# Binding a strand and its neighbouring surfaces on a deacylase

This site poses a mixed chemical problem. It offers an exposed β-strand whose backbone can make hydrogen bonds, nonpolar side chains that can be covered, and charged groups that are costly to take out of water. A binder has to accommodate all of them with one fold. The target was the D-aminoacyl-tRNA deacylase 2-like protein from Enteropneusta, and the binder was a 66-residue miniprotein. Every structure and outcome here was predicted by a computer model, and none was measured.

Target sequence: MERDPTTHSSKLGSRARVVVQQCTAARVKSSVVAGDPVQFLEIKEGMVVYVCFLKECTKEVLSKIVRAVLYVRYLRAKDGKRVSVLELPGDVLIVPQSTLGGIRKKRHVSYNYNINKAEACELYREFVEMCRREVMSTEETTCHVRGGNYDNKYEDMHIETGRVGLMTHVLDF

Starting binder: MSDEIKVVRVEIEEDGEKKRYNVLVFLDEDGEIVEARNLFSEDEFDLEDLLKNATVLSESPSVRFD

Predicted structure:
Amino acid sequence: MERDPTTHSSKLGSRARVVVQQCTAARVKSSVVAGDPVQFLEIKEGMVVYVCFLKECTKEVLSKIVRAVLYVRYLRAKDGKRVSVLELPGDVLIVPQSTLGGIRKKRHVSYNYNINKAEACELYREFVEMCRREVMSTEETTCHVRGGNYDNKYEDMHIETGRVGLMTHVLDF
Amino acid sequence: MSDEIKVVRVEIEEDGEKKRYNVLVFLDEDGEIVEARNLFSEDEFDLEDLLKNATVLSESPSVRFD
Repeated sequence: MERDPTTHSSKLGSRARVVVQQCTAARVKSSVVAGDPVQFLEIKEGMVVYVCFLKECTKEVLSKIVRAVLYVRYLRAKDGKRVSVLELPGDVLIVPQSTLGGIRKKRHVSYNYNINKAEACELYREFVEMCRREVMSTEETTCHVRGGNYDNKYEDMHIETGRVGLMTHVLDF
Repeated sequence: MSDEIKVVRVEIEEDGEKKRYNVLVFLDEDGEIVEARNLFSEDEFDLEDLLKNATVLSESPSVRFD
């Protein structure tokens, strides 16, 4: 139906929201259980991807997200041209962020449209795996996809953007 | 039509240190800010303080798919 990055905006029809932030380096602390030894998920140049699944999200939507994250030219190369993360080339750090699913209701924000936790965990696991498979299929050996589980504890995100001009984009599916 | 959310990267000086944040901003239909949160930690910003103290570092173009 739609592969076009420009669509009609319907806040009630949104199925997923993603934020991409270009970085020169990023890391986040991750643990399976609070109090477990901390592991760092870390990338150098590339992008940080925050993802939220809404109730209408399906596995078909995941394919759209994967392609948008990896192939659309959101990033700015050193020569100023727009490139995809694969063309940069760069790494991808994925973290879940349910706050992206907020829908404004008058003067407050409702999170009732987020998909339930069990489904979010499964969609997230599949999304990260799909990104990894897609990278491997493109023969791009320098792109690494870093991500943990949906319900890991994530703390202390650090993102270095270097000079001015690094990009942040909100993607709506 | 205005976007329902935006993300802006900002810099705020706190006690002589400059710190950078990705700020998730929720907008009403008139484009007025309803709520702003740290994108990662989800901590809410006081809107008056944010508008007074933050320097915007980058724009957040919206891209819609379907």

In the starting model, the binder's fifth strand paired with the target's backbone at V170 and D172. Binder L39 and F40 lay against target Y50, while binder F26 and V34 reached toward target V109 and R104. Each mutant was built on the best design so far and compared with it.

## The binder's fifth strand

The first mutant was R64→L, at an arginine that only grazed target K11 and D172. It came out behind in the prediction. The leucine rested against D172, and binder V34 lost contact with target R104. A hydrocarbon is probably a poorer neighbour for the D172 carboxylate than arginine was.

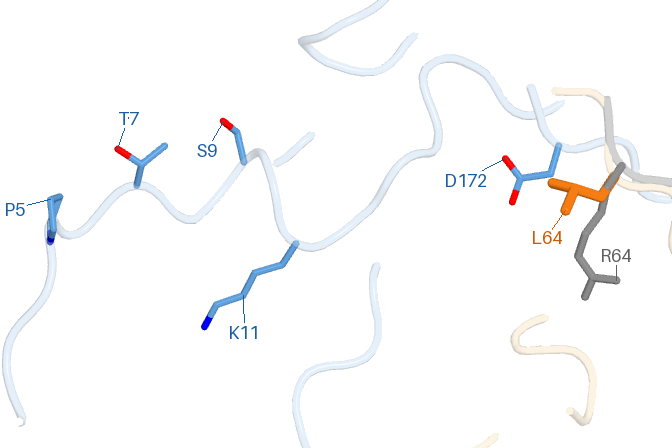
R64→L near target K11 and D172, with the old side chain gray, the new one orange and target residues blue. Each close-up shows one of several predicted models, with close polar atoms joined by dashes; the text counts only contacts that most of the models share.

S62→R replaced a serine that brushed target V170. Predicted binding was essentially unchanged, and the serine stayed. The arginine lay on V170 and formed a salt bridge with D172, but it also approached the positive charge of target R17, while binder I5 and V7 lost some packing. Gains and losses may have cancelled.

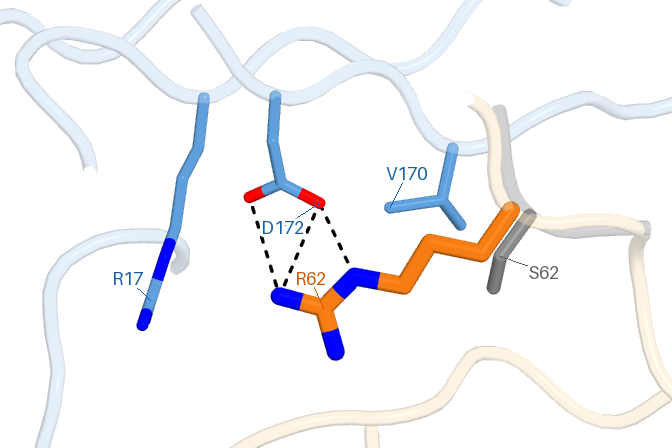
S62→R with target R17, V170 and D172.

In E4→K/V63→E, the original glutamate had a salt bridge to target R17, and the valine covered target L171 while its backbone bonded to V170 and D172. The calculation strongly disfavored the pair. The binder adopted a different pose in which neither new residue held a lasting contact. A charge against L171 could have upset the strand pairing, although this mutant could not separate the two replacements.

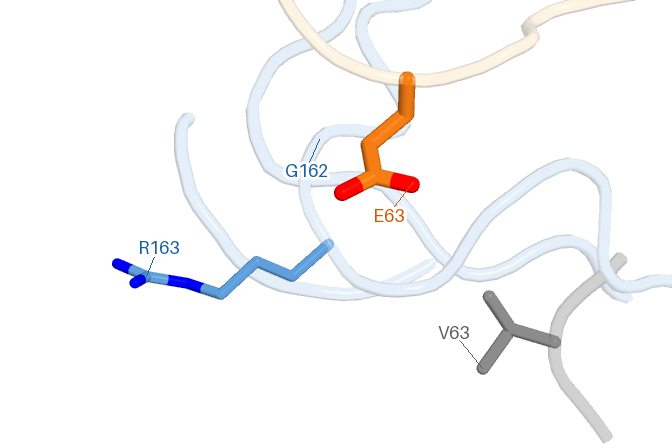
V63→E with target G162 and R163, the old binder laid onto the new pose.

## The loop beside target Y50

Binder L39 sat against target V19 and Y50, with a backbone hydrogen bond to Q97. L39→Y was predicted to impair binding severely. The model could no longer place the binder reliably, so there were no new contacts to read. The space may be too tight for a rigid ring with a polar tip.

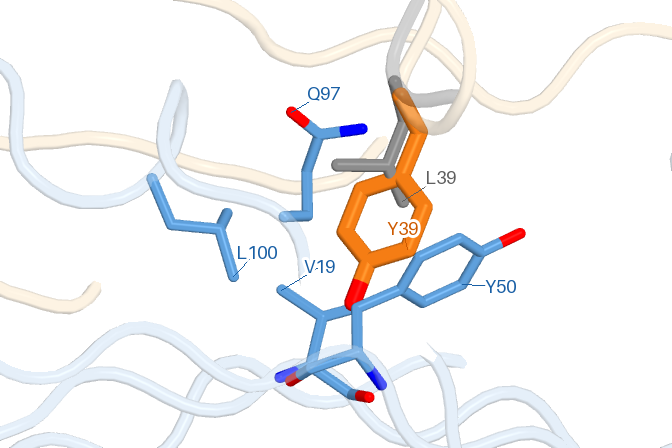
L39→Y laid onto the earlier pose, with target V19, Y50, Q97 and L100.

R37→H/L39→M changed the same leucine together with an arginine at the fringe of target T99 and Y111. By the model, this mutant was much less likely to bind. Again no dependable pose emerged. Methionine is nonpolar but lacks leucine's branch, so shape may matter here, though the histidine could also have been responsible.

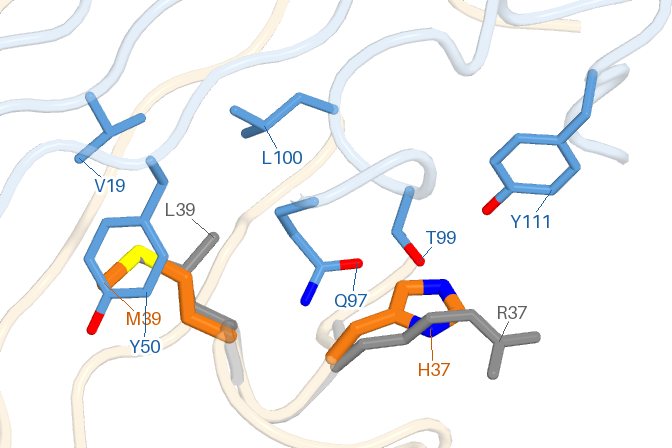
R37→H/L39→M laid onto the earlier pose, with target V19, Y50, T99 and Y111.

## The binder's N-terminal region

K6→F/E59→N altered a lysine that skimmed target V170 and a glutamate with no persistent target contact. The mutant fell far behind in the prediction. Its placement was uncertain, and such slight original contacts do not explain the loss.

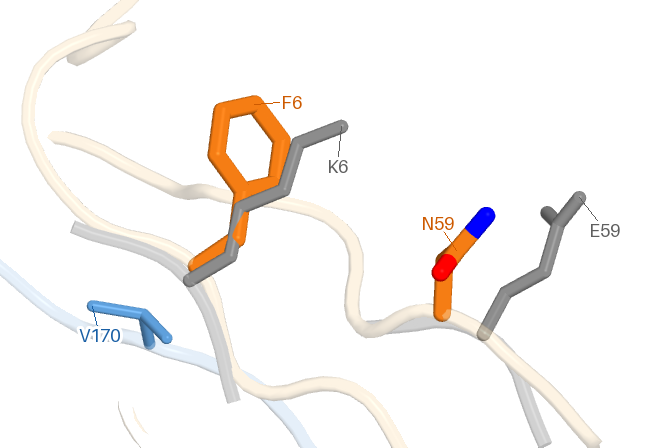
K6→F/E59→N with target V170.

V7→K put a long, charged side chain where valine had nestled among target V19, T168 and V170. This was predicted to be highly damaging. No convincing complex formed, plausibly because this largely nonpolar patch offers little to compensate a buried charge.

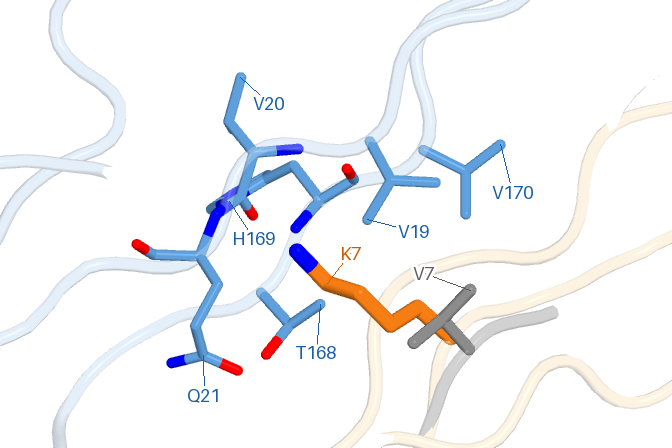
V7→K laid onto the earlier pose, with target V19, T168 and V170.

Next came D3→S/I5→H. The aspartate had no regular partner on the target, while the isoleucine leaned on R17 and V170. The calculation disfavored the mutant by a wide margin. Histidine kept both neighbours and added a hydrogen bond to target D172, but binder F26 and E42 loosened their hold around target T99. The added bond may not have paid for a more polar group beside V170, though the serine's share was unknown.

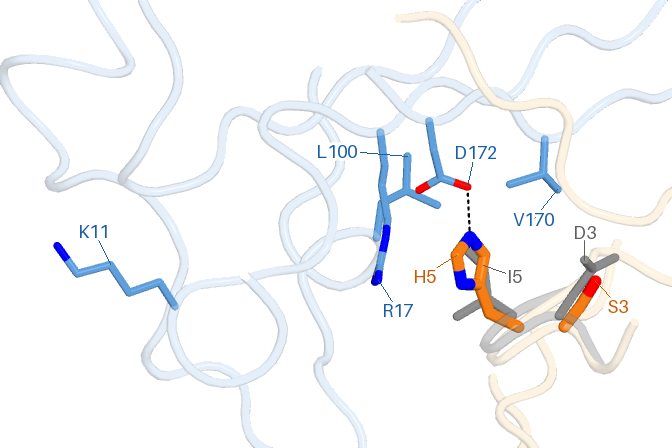
D3→S/I5→H with target R17, V170 and D172.

## Around the central contacts

Binder E42 lay against target Q97 and T99 and hydrogen-bonded to the threonine. With E42→L, predicted binding dropped sharply. Leucine retained only the packing against T99. A bulky hydrophobic group may suit this polar spot poorly, so the lost hydrogen bond need not have been the cause.

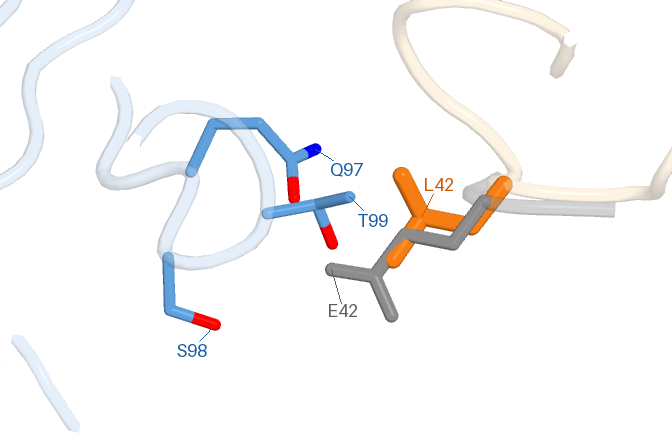
E42→L with target Q97, S98 and T99.

L39→I/F65→L kept both positions nonpolar. The leucine had touched target V19 and Y50, and the phenylalanine had spanned target A68, L171 and F173. The pair came out well behind in the prediction, and the pose shifted. I39 kept the old contacts and added target L100, whereas L65 no longer reached A68. Either altered branching or the shorter reach could have unsettled the fit.

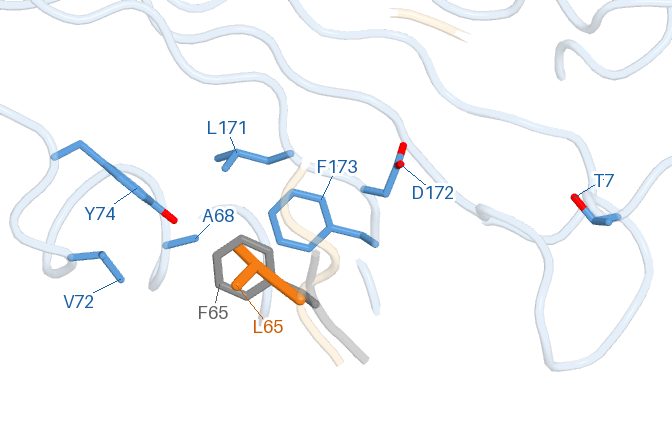
F65→L with target A68, V72, L171 and F173.

V7→S returned to the valine on target V19, T168 and V170, this time with a small, uncharged residue. The model judged binding far less likely and found no reliable arrangement. Since lysine and serine both fared badly, the common factor was probably the loss of valine's compact nonpolar surface, and perhaps its preference for strands.

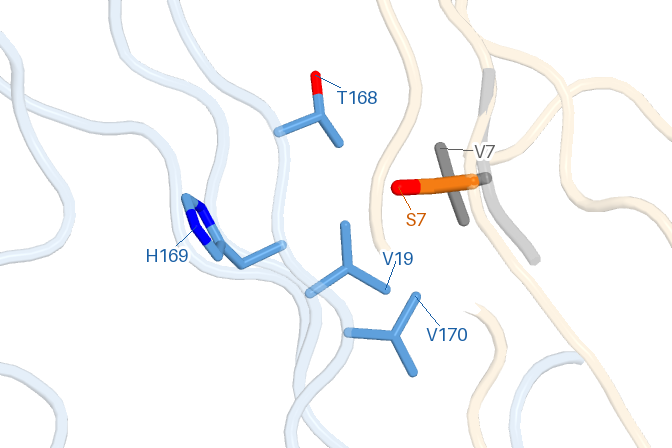
V7→S laid onto the earlier pose, with target V19, T168 and V170.

V34→F/E35→R changed a valine lying on target R104, R107 and H108 and a glutamate touching target V109. A large impairment of binding was predicted. The pose was unresolved, but extra bulk, positive charge beside an already basic stretch, or both could account for it.

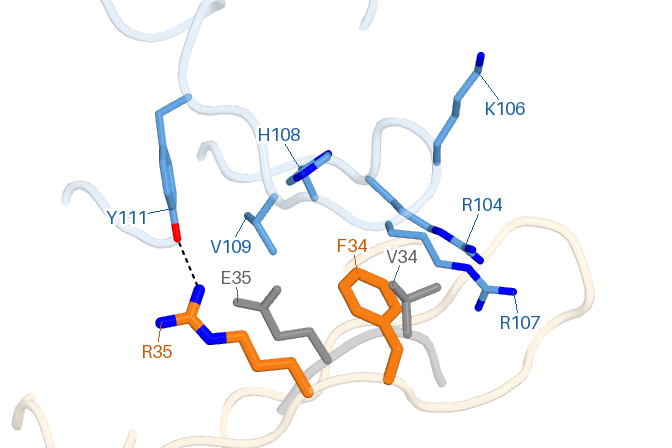
V34→F/E35→R with target R104, R107, H108 and V109.

## The surface near target L166

E4→G/R9→N removed the glutamate paired with target R17 and shortened an arginine that lightly touched target Q21, I159 and T161. This mutant was predicted to improve binding and became the best design so far. G4 made no lasting contact, while N9 settled against target L166. The shorter, neutral side chain may have fitted better, but neither replacement was tested alone. Elsewhere, the backbone of binder L27 gained a hydrogen bond to target R104, and contacts around target T99 rearranged. The R17 salt bridge appeared dispensable, which cast more suspicion on V63→E in the earlier pair.

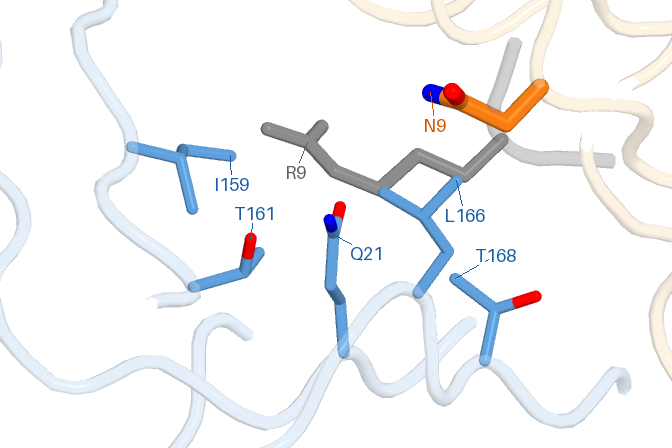
R9→N with target Q21, I159, T161 and L166.

On this new background, L57→S replaced a leucine that also rested on target L166. The calculation heavily disfavored it. Serine did not maintain contact with the target, and binder F40 lost touch with target D156. Leucine-against-leucine packing probably helped to hold this side of the interface.

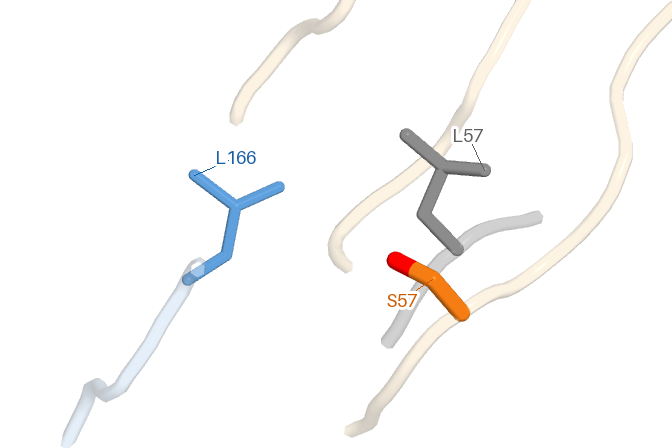
L57→S with target L166.

## Loop contacts and backbone hydrogen bonds

L27→M/D66→S involved residues that bonded through the backbone, L27 to target R104 and D66 to target K64. The combination was predicted to be very damaging. S66 kept its bond, but M27 only glanced off R104, and binder S58 came away from target L166. Losing a negative charge near K64 or disturbing the binder's own packing might have contributed; the contacts did not settle it.

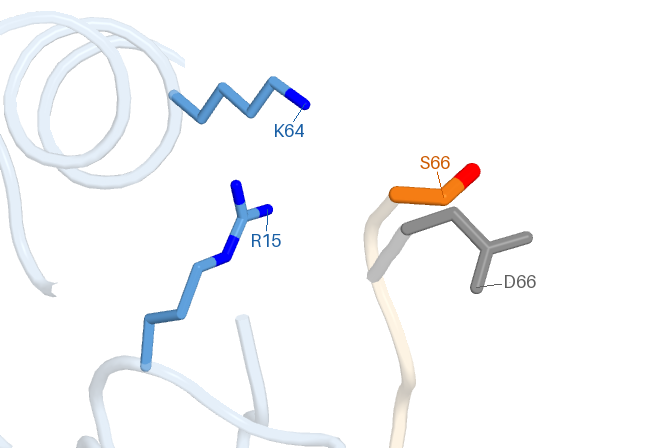
D66→S with target R15 and K64.

E42→G removed the side chain that still lay on target Q97 and T99, now without its hydrogen bond. It was predicted to be tolerated, with no clear gain, so the glutamate was retained. Glycine made only faint contact with either residue. Although the backgrounds differed, this suggested that leucine's earlier penalty came more from what it introduced than from the absence of glutamate.

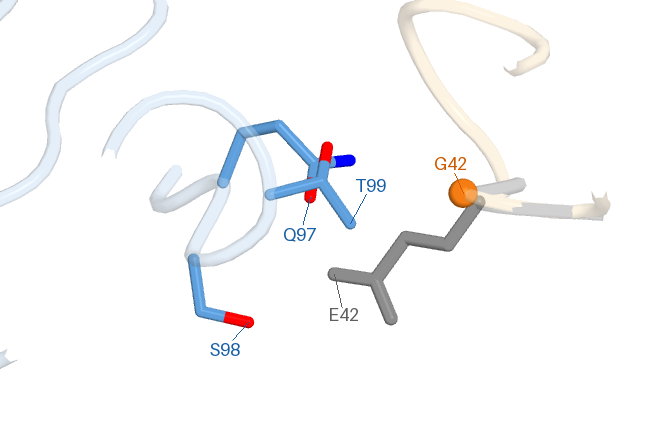
E42→G with target Q97, S98 and T99.

P61→I changed a proline that touched target H169 and made a backbone hydrogen bond with V170. The mutant came out ahead in the prediction and was kept. Isoleucine preserved both interactions and added a backbone bond to target T168, while binder F65 gained contact with target V72. Proline has no amide hydrogen to donate, so replacing it with a strand-favoring residue probably let the pairing extend. That apparently outweighed some losses, including binder R64's salt bridge to target D172 and binder L27's bond to target R104.

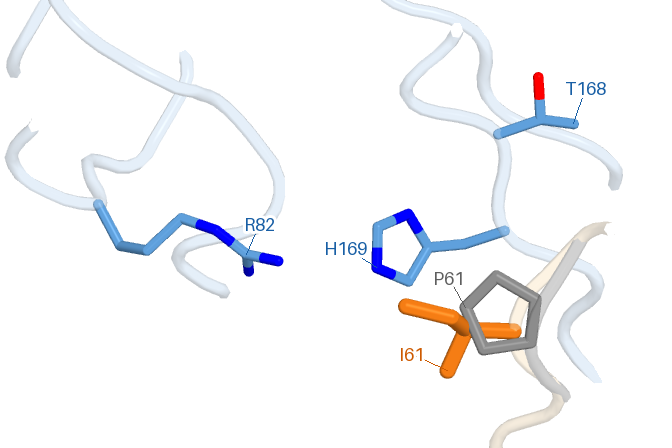
P61→I with target R82, T168 and H169.

## What this target wants from a binder

The best design overall carried E4→G/R9→N/P61→I. It was far ahead of the start in predicted binding, and the model was confident of its interface.

Final binder: MSDGIKVVNVEIEEDGEKKRYNVLVFLDEDGEIVEARNLFSEDEFDLEDLLKNATVLSESISVRFD

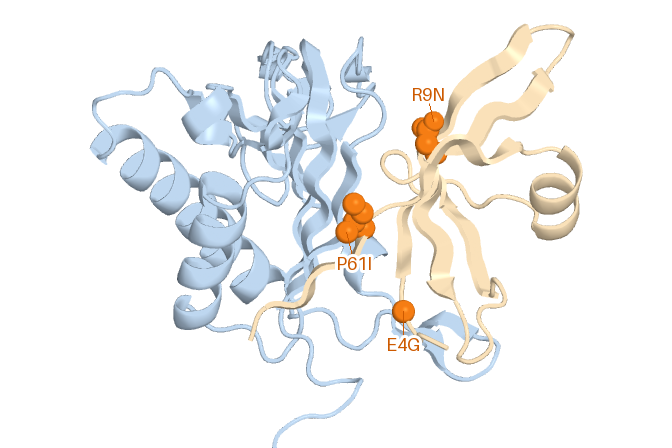
The final complex, with the target pale blue, the binder pale orange and side chains that differ from the start as orange spheres.

The predictions favored an uninterrupted binder strand along target T168 to D172, with isoleucine rather than proline at binder position 61. Along that strand, V63 covered target L171 and the aromatic F65 reached target A68, V72 and F173, although both were changed only in pairs.

Single replacements supported compact nonpolar side chains at binder V7 against target V19 and T168, L39 against target Y50, and L57 against target L166. Binder F40 in the hollow by target Y50 and Y154, and L24 and F26 over target T99, also carried the modelled interface but were never varied. Binder positions 4 and 9 did well with glycine and asparagine together.

The calculations argued against polar residues at binder positions 7 and 57, tyrosine at 39, and leucine at 42 or 64, where the target is polar. Less certainly, they warned against charge at 63 and added bulk or positive charge facing the target's R104 to H108 stretch. Added side-chain hydrogen bonds and salt bridges did not by themselves bring a predicted gain; the favored design combined continuous backbone pairing with closely fitted nonpolar packing.